User: The target is prefoldin subunit 2, from Metazoa.

Target sequence: MSTAASGSKKSKEKEQQEIVATFQKLREEQKAIAGKSAELQVEQKSHELVIETLKEVEKERKCFRMIGGVLVERTVGEVLPALEQNRDQITKLVENLQSQIIAKGKEINDFREKHNIRFQGETEGEQKSSNGAESSNKSKSSGVLVEKSA

Starting minibinder: QSYAERFPDPKYMSKSDAEKMAKFLLRMIKQIEKEGDDEESKRKVEELWFLLSITLYYVLNKQ

This is the structural model for those sequences.
């Protein structure tokens, strides 16, 4: 257990593991944001279908909404503006999430370039593609080891 | 016995099937209205519209 003798190299490997873990965390965060965006886009499309359907019918036509578990009769003219407002809110959420995906992508790329420059390792692709950074892990050696290529 | 009861219950449809049913129901309503405005046609339209409104509810609330 030669802590002192190899502390500098152990410290460097620990730093490398932390870099890999951070990269993987950023990638996972981007995936989560993209998943949420995809879910909202499905809801957005459903709202568009309903809105387009109701726009083809007289505003006095009756339709039903569920409010608190109770079926409530409304007219198309009453329901349509509320649905359009909901669709607009979903649209804004999707746009915000898409902006966040882009910003996270830039953060990921900046992080990869920063550590690529520091290590001259060179596997650009490896760090990129695979999120496998953490999971390959030893190669954090492996995935990143190439960065330590030396 | 309702004319609308000839159609599947949207409660038990997938979201995709409910979307397809909604489009089909709208086309049927428009065709019936185009063909006539007698009392039989008006009754069918009201029953199909009721089913359509319920179907649209499930389009929005299914996963």
């Amino acid at each position: 257990m030669s802590t002192a003798a190899s502390g500098s190299k152990k410290s460097k490997e620990k730093e490398q593991q932390e870099i890999v873990a951070t990269f993987q965390k950023l990638r996972e965060e981007q995936k989560a944001i993209a998943g949420k965006s995809a879910e909202l886009q499905v809801e957005q499309k459903s709202h568009e279908l309903v809105i387009e359907t109701l726009k083809e019918v007289e505003k006095e036509r009756k339709c039903f909404r569920m409010i608190g578990g109770v079926l409530v009769e409304r007219t198309v003219g009453e329901v349509l503006p509320a649905l359009e407002q909901n669709r607009d809110q979903i649209t804004k959420l999707v746009e915000n999430l898409q902006s966040q995906i882009i910003a996270k992508g830039k953060e990921i790329n900046d992080f990869r370039e920063k550590h690529n420059i520091r290590f001259q390792g060179e596997t650009e692709g490896e760090q990129k593609s695979s999120n496998g950074a953490e999971s390959s892990n030893k190669s954090k050696s492996s995935g990143v080891l190439v960065e330590k290529s030396a | 016995q309702s004319y609308a009861e000839r159609f599947p219950d949207p409660k038990y449809m997938s979201k995709s099937d409910a979307e397809k049913m909604a489009k089909f129901l709208l086309r049927m309503i428009k065709q019936i209205e185009k063909e006539g405005d007698d009392e039989e046609s008006k009754r069918k339209v009201e029953e199909l519209w009721f089913l359509l409104s319920i179907t649209l509810y499930y389009v929005l609330n299914k996963q």

All structures and outcomes here are computational predictions, not measurements.

Would changing V to A at position 45 and L to V at position 56 make the binder bind any differently from the incumbent, the best design so far?

Reply: Yes, far more weakly, by prediction. In the binder's second helix, V45 only grazes target R61, while L56 rests against target V50, T53 and L54. The mutant has no reliable pose. Shortening the leucine seems the likelier cause, though the changes come together.

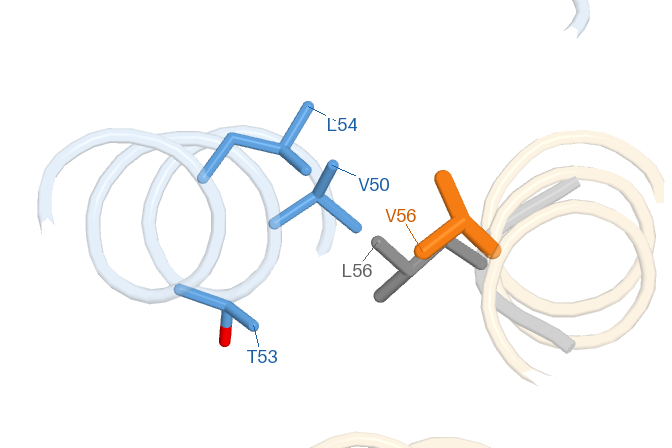
L to V at position 56 beside target V50, T53 and L54, with the old side chain gray, the new one orange and the target's residues blue. Each close-up shows one of several predicted models, with close polar atoms joined by dashes; the description keeps to bonds found in a majority of the models.

User: Does L to A at position 56 alone push affinity up or down?

Reply: Predicted affinity goes far down, and no convincing complex forms. Alanine's methyl group probably cannot cover the largely nonpolar patch at target V50, T53 and L54 as leucine does.

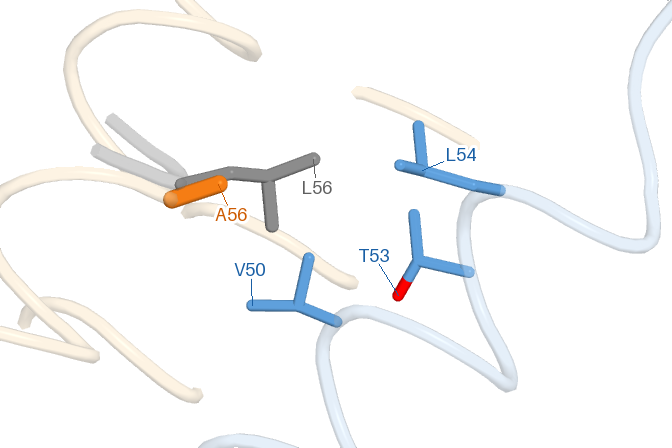
L to A at position 56, with target V50, T53 and L54.

User: Are E to D at position 46 and V to F at position 59 likely to make the binder stickier?

Reply: No, predicted binding is about unchanged, so the incumbent stays. Binder D46 keeps the salt bridge to target R61, and F59 adds target L49 to valine's contacts with S46 and V50. Binder Y57 also reaches target R65, but the first helix loses contacts with target S46, L49 and E56, perhaps cancelling the gains.

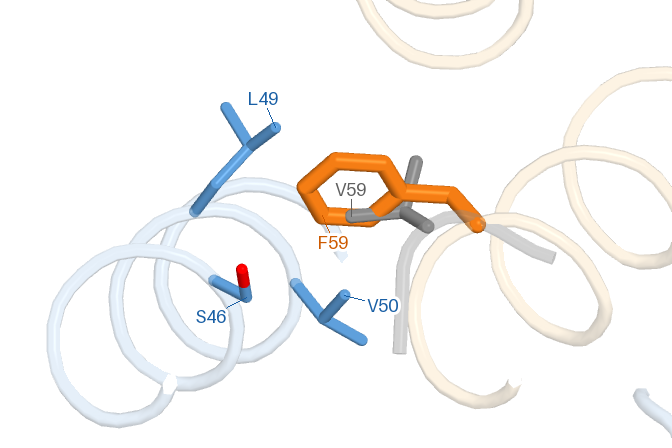
V to F at position 59, with target S46, L49 and V50.

User: Would F to L at position 50 with L to V at position 56 alter binding?

Reply: Yes, it is predicted to be far weaker, with no dependable pose. The binder gives up the ring that lies against target F64 and shortens its side chain at 56. Both mutants with valine there fare badly, so the effect of L50 is unclear.

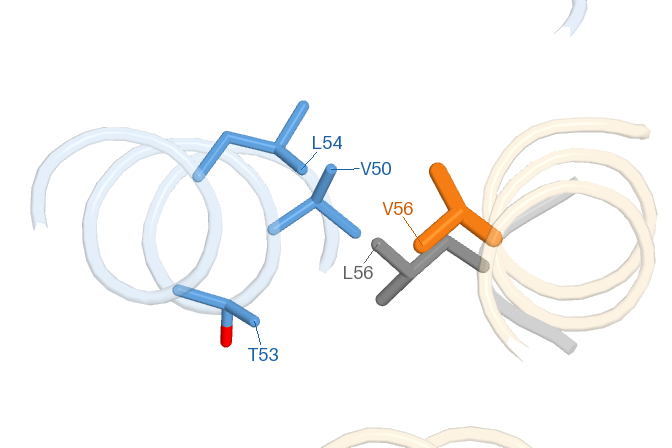
L to V at position 56, with target V50, T53 and L54.

User: Which way do K to Q at position 30 and E to N at position 46 move affinity?

Reply: Down, in the prediction. Binder K30, in the first helix, forms a salt bridge with target E56, as binder E46 does with target R61. Q30 manages a hydrogen bond instead, and N46 hardly reaches R61. Losing both charge pairs plausibly explains the drop.

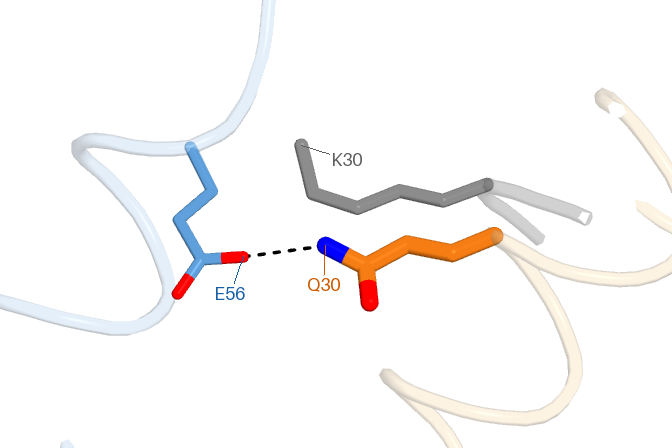
K to Q at position 30, with target E56.

User: Is the binder likely to be stickier with K to A at position 30 and E to N at position 46?

Reply: No, it is predicted to be far less sticky, and its placement becomes uncertain. Only position 30 differs from the previous mutant, which suggests that glutamine's hydrogen bond to target E56, impossible for alanine's side chain, helps when binder E46 is gone.

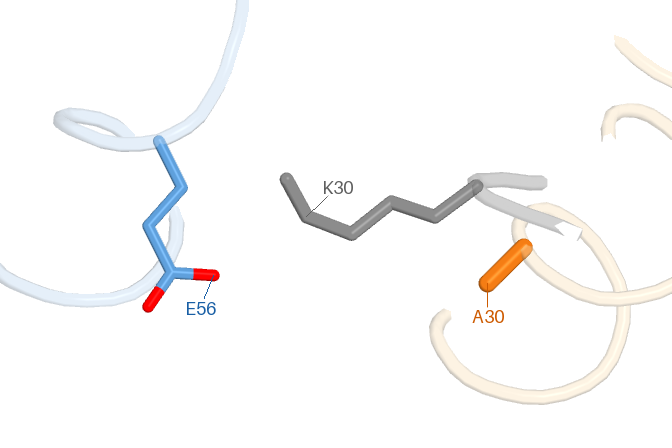
K to A at position 30, with target E56.

User: Would W to Q at position 49 and S to D at position 53 make any difference to binding?

Reply: Essentially none is predicted, and the incumbent stands. Binder W49 touches target L54, V57, R61, K62 and V76 and hydrogen-bonds to the K62 backbone, whereas Q49 merely brushes K62. Binder D53 adds target F64 to serine's contact with C63, while binder L26 leaves target T53. The contacts don't explain why losing so much costs so little.

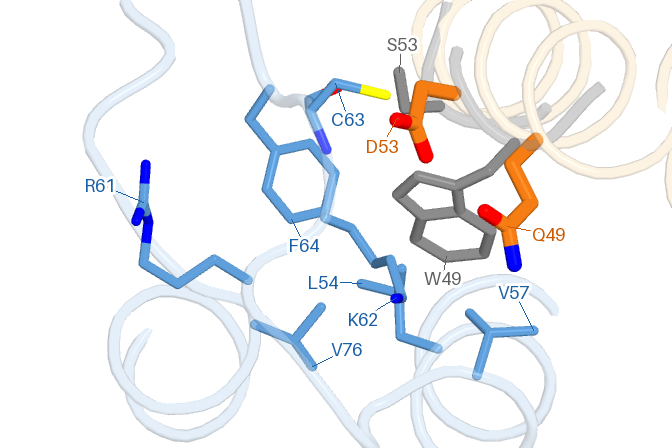
W to Q at position 49 and S to D at position 53, with target L54, V57, R61, K62, C63, F64 and V76.

User: What is your view of L to F at position 26 with W to Y at position 49: affinity up or down?

Reply: Up, by prediction, and this mutant becomes the incumbent. Binder F26 meets target T53 and E56 as leucine does, while Y49 keeps only target V57 and R61. Binder S53 gains a hydrogen bond to the backbone of target F64, although binder K30 and E33 lose their salt bridges. The rings may let the helices settle better, but neither change can be credited alone.

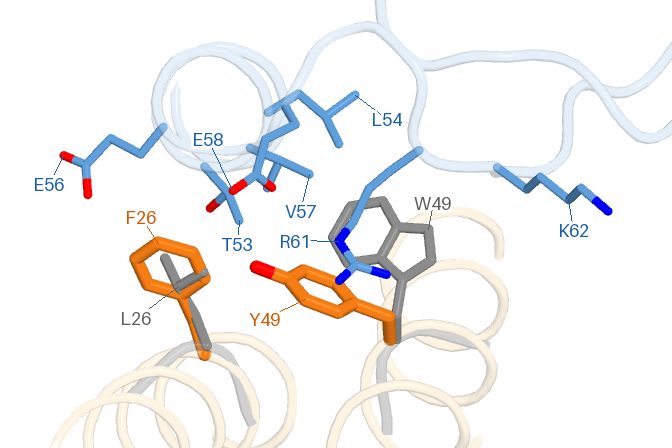
W to Y at position 49 and L to F at position 26, with target T53, L54, E56, V57, E58, R61 and K62.

User: Are Y to E at position 49 and S to D at position 53 likely to make it stickier?

Reply: No, far less sticky in the prediction, with no trustworthy pose. The binder loses the ring against target V57 and R61 and the serine that bonds to the target's backbone. D53 is tolerated earlier alongside Q49, so placing two acids a helical turn apart, by a partly nonpolar surface, may be the trouble.

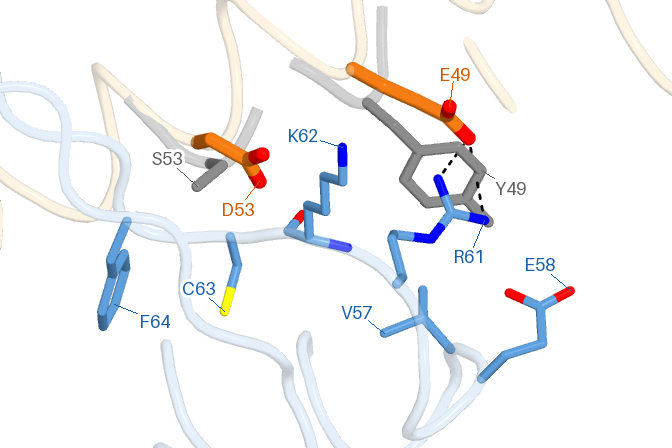
S to D at position 53 and Y to E at position 49, with target V57, E58, R61, K62, C63 and F64.

User: Would Y to L at position 49 and Y to F at position 57 bind differently from the incumbent?

Reply: Yes, the modelled binding is far weaker. Binder L49 still touches target V57 and R61, and F57 keeps target M66 but loses L71. Binder E33 even moves away from the like charge of target E58. These small shifts don't account for so large a drop.

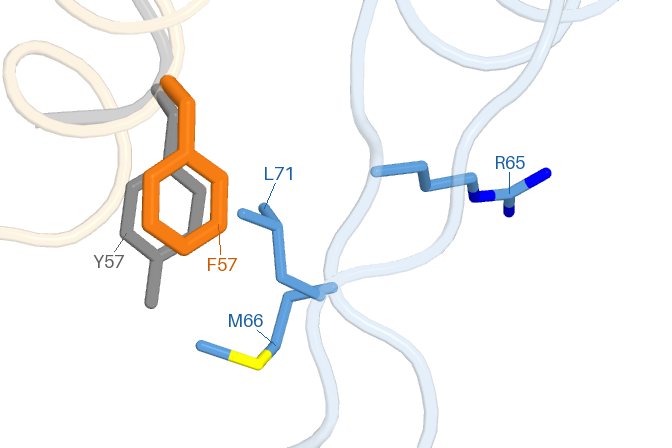
Y to F at position 57, with target R65, M66 and L71.

User: Does D to N at position 9 raise or lower affinity?

Reply: Neither, the prediction suggests, so it is not kept. This binder loop position makes no lasting target contact with either residue, which probably explains why its charge matters little.

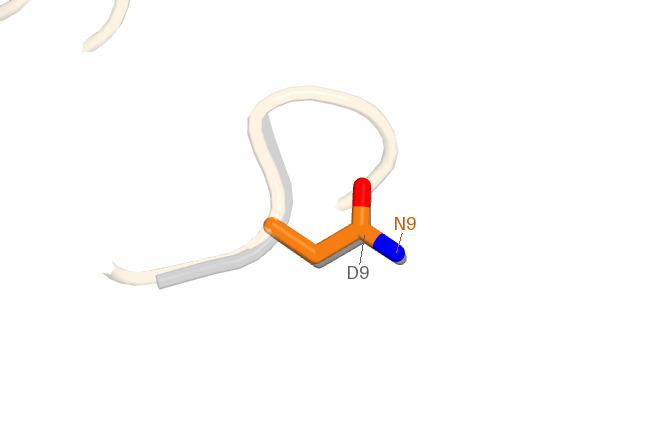
D to N at position 9, with no target residue near enough to draw.

User: Is L to R at position 56 likely to make the binder stickier?

Reply: No, it is predicted to be far less sticky, with no credible pose. In the incumbent, binder L56 lies against target V50 and L54. Arginine is long enough, but burying its charge among those nonpolar side chains is probably costly.

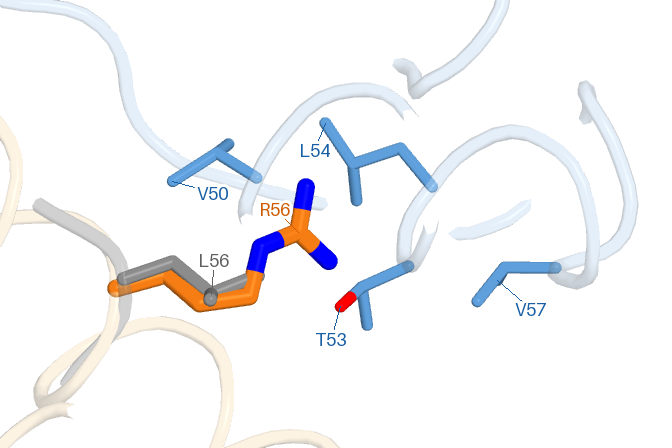
L to R at position 56, laid onto the incumbent's pose, with target V50, T53, L54 and V57.

User: Would L to A at position 52 affect binding?

Reply: Yes, predicted binding is far weaker, and the binder finds no settled position. Binder L52 only skims target T53 in the incumbent, so direct contact hardly explains this. The leucine may instead brace the binder's helices.

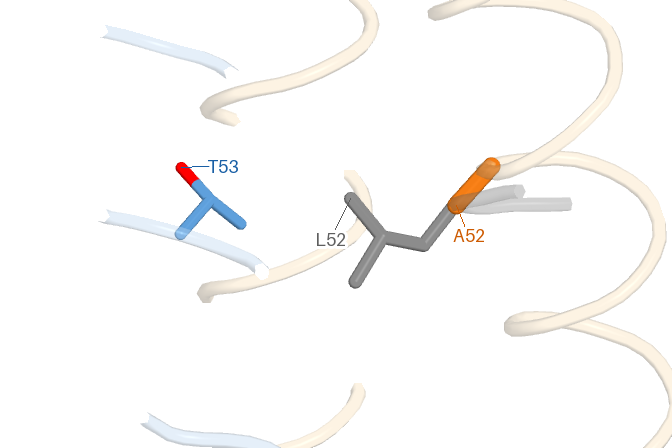
L to A at position 52, with target T53.

User: Do E to N at position 46 and Y to F at position 57 send affinity up or down?

Reply: Neither way, by prediction, and the incumbent remains. Binder N46 replaces the salt bridge to target R61 with a hydrogen bond, and F57 adds target R65 to M66 and L71. Binder S53 loses its bond to the target's backbone, while binder E33 escapes target E58. Since F57 is tolerated here, L49 becomes the likelier culprit in their earlier pairing.

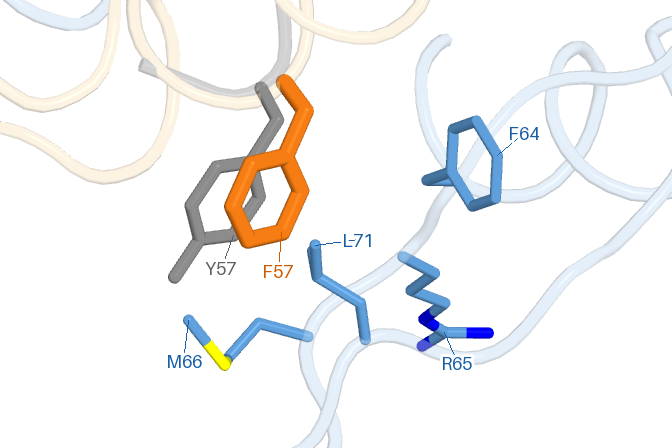
Y to F at position 57, with target F64, R65, M66 and L71.

User: Are L to F at position 56 and V to I at position 59 likely to give a stickier binder?

Reply: Yes, it is predicted to be stickier, and both changes enter the incumbent. Binder F56 covers target T53 as well as V50 and L54, while I59 barely meets target S46 and loses valine's contact with V50. Binder F50 gains target L71, and binder K15 loses its hydrogen bond to target S46. Fuller coverage by the ring is a plausible cause, though it is not tested alone.

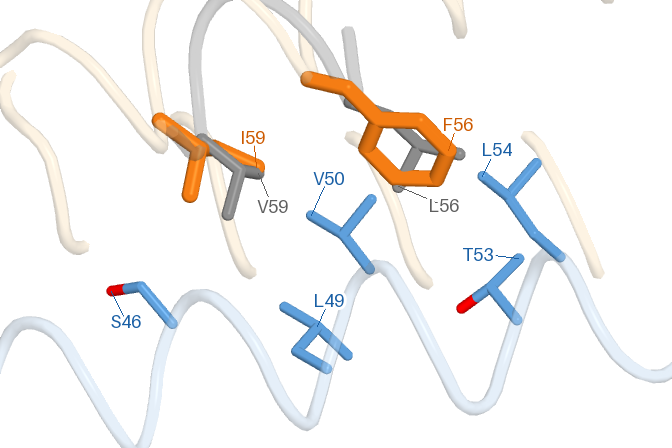
L to F at position 56 and V to I at position 59, with target S46, L49, V50, T53 and L54.

User: Would F to Y at position 50 and F to D at position 56 shift binding?

Reply: Yes, it is expected to be far weaker, with no reliable pose. Binder F50, against target F64 and L71, gains a hydroxyl, while a short, charged side chain replaces the ring on target V50, T53 and L54. Given the other results at 56, aspartate is the stronger suspect.

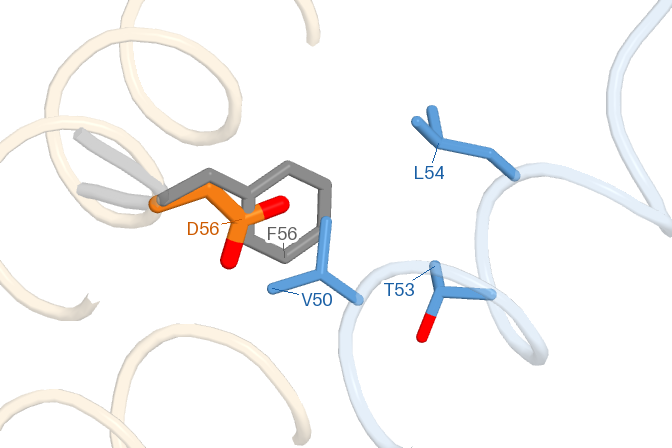
F to D at position 56, laid onto the incumbent's pose, with target V50, T53 and L54.

User: Does S to F at position 53 take affinity up or down?

Reply: Up, in the prediction, making this the new incumbent. Binder S53 touches target C63 and F64 and hydrogen-bonds to the F64 backbone. F53 gives up that bond but also reaches target L54 and R61, apparently filling space between the target's helix and strand. Binder I54 now meets target F64 and binder K30 bonds to the backbone of target E56, though binder F50 loses target L71.

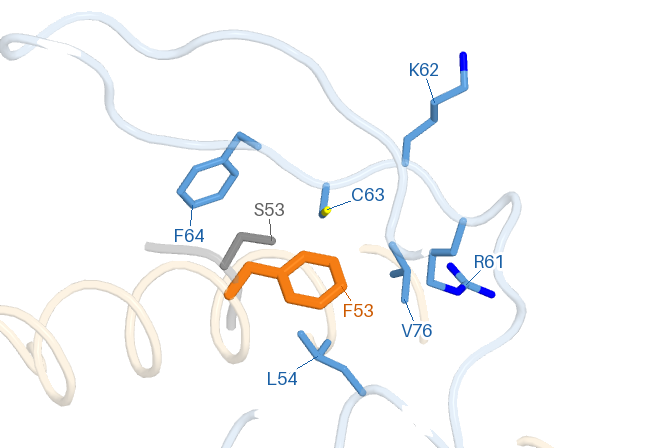
S to F at position 53, with target L54, R61, K62, C63, F64 and V76.

User: Which design is best overall, and what does this target want?

Reply: The best carries F26, Y49, F53, F56 and I59. It has a confidently modelled interface and is predicted to bind far better than the start.

Final sequence: QSYAERFPDPKYMSKSDAEKMAKFLFRMIKQIEKEGDDEESKRKVEELYFLLFITFYYILNKQ

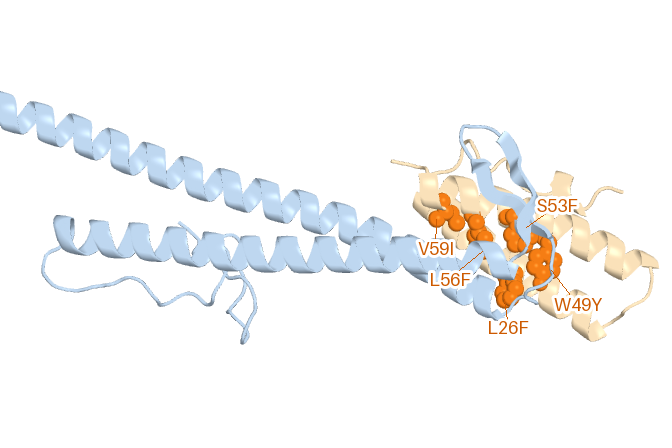
The whole final complex, with the target pale blue, the binder pale orange and side chains that differ from the start as orange spheres.

The predictions favor large nonpolar side chains along the binder's second helix. Position 56 needs leucine or phenylalanine over target V50, T53 and L54, position 53 benefits from phenylalanine by target C63 and F64, and L52 is worth keeping. Binder F50, Y57 and L60 extend this face across target F64, M66 and V50. Binder F26 and Y49, favored as a pair, both meet target V57.

Around that core, the predictions favor retaining polar partners for target E56 and R61, such as binder K30 and E46, although individual salt bridges can be spared. They argue against small or charged residues at binder position 56, alanine at 52, removing the charges at 30 and 46 together, paired acids at 49 and 53, and probably leucine at 49.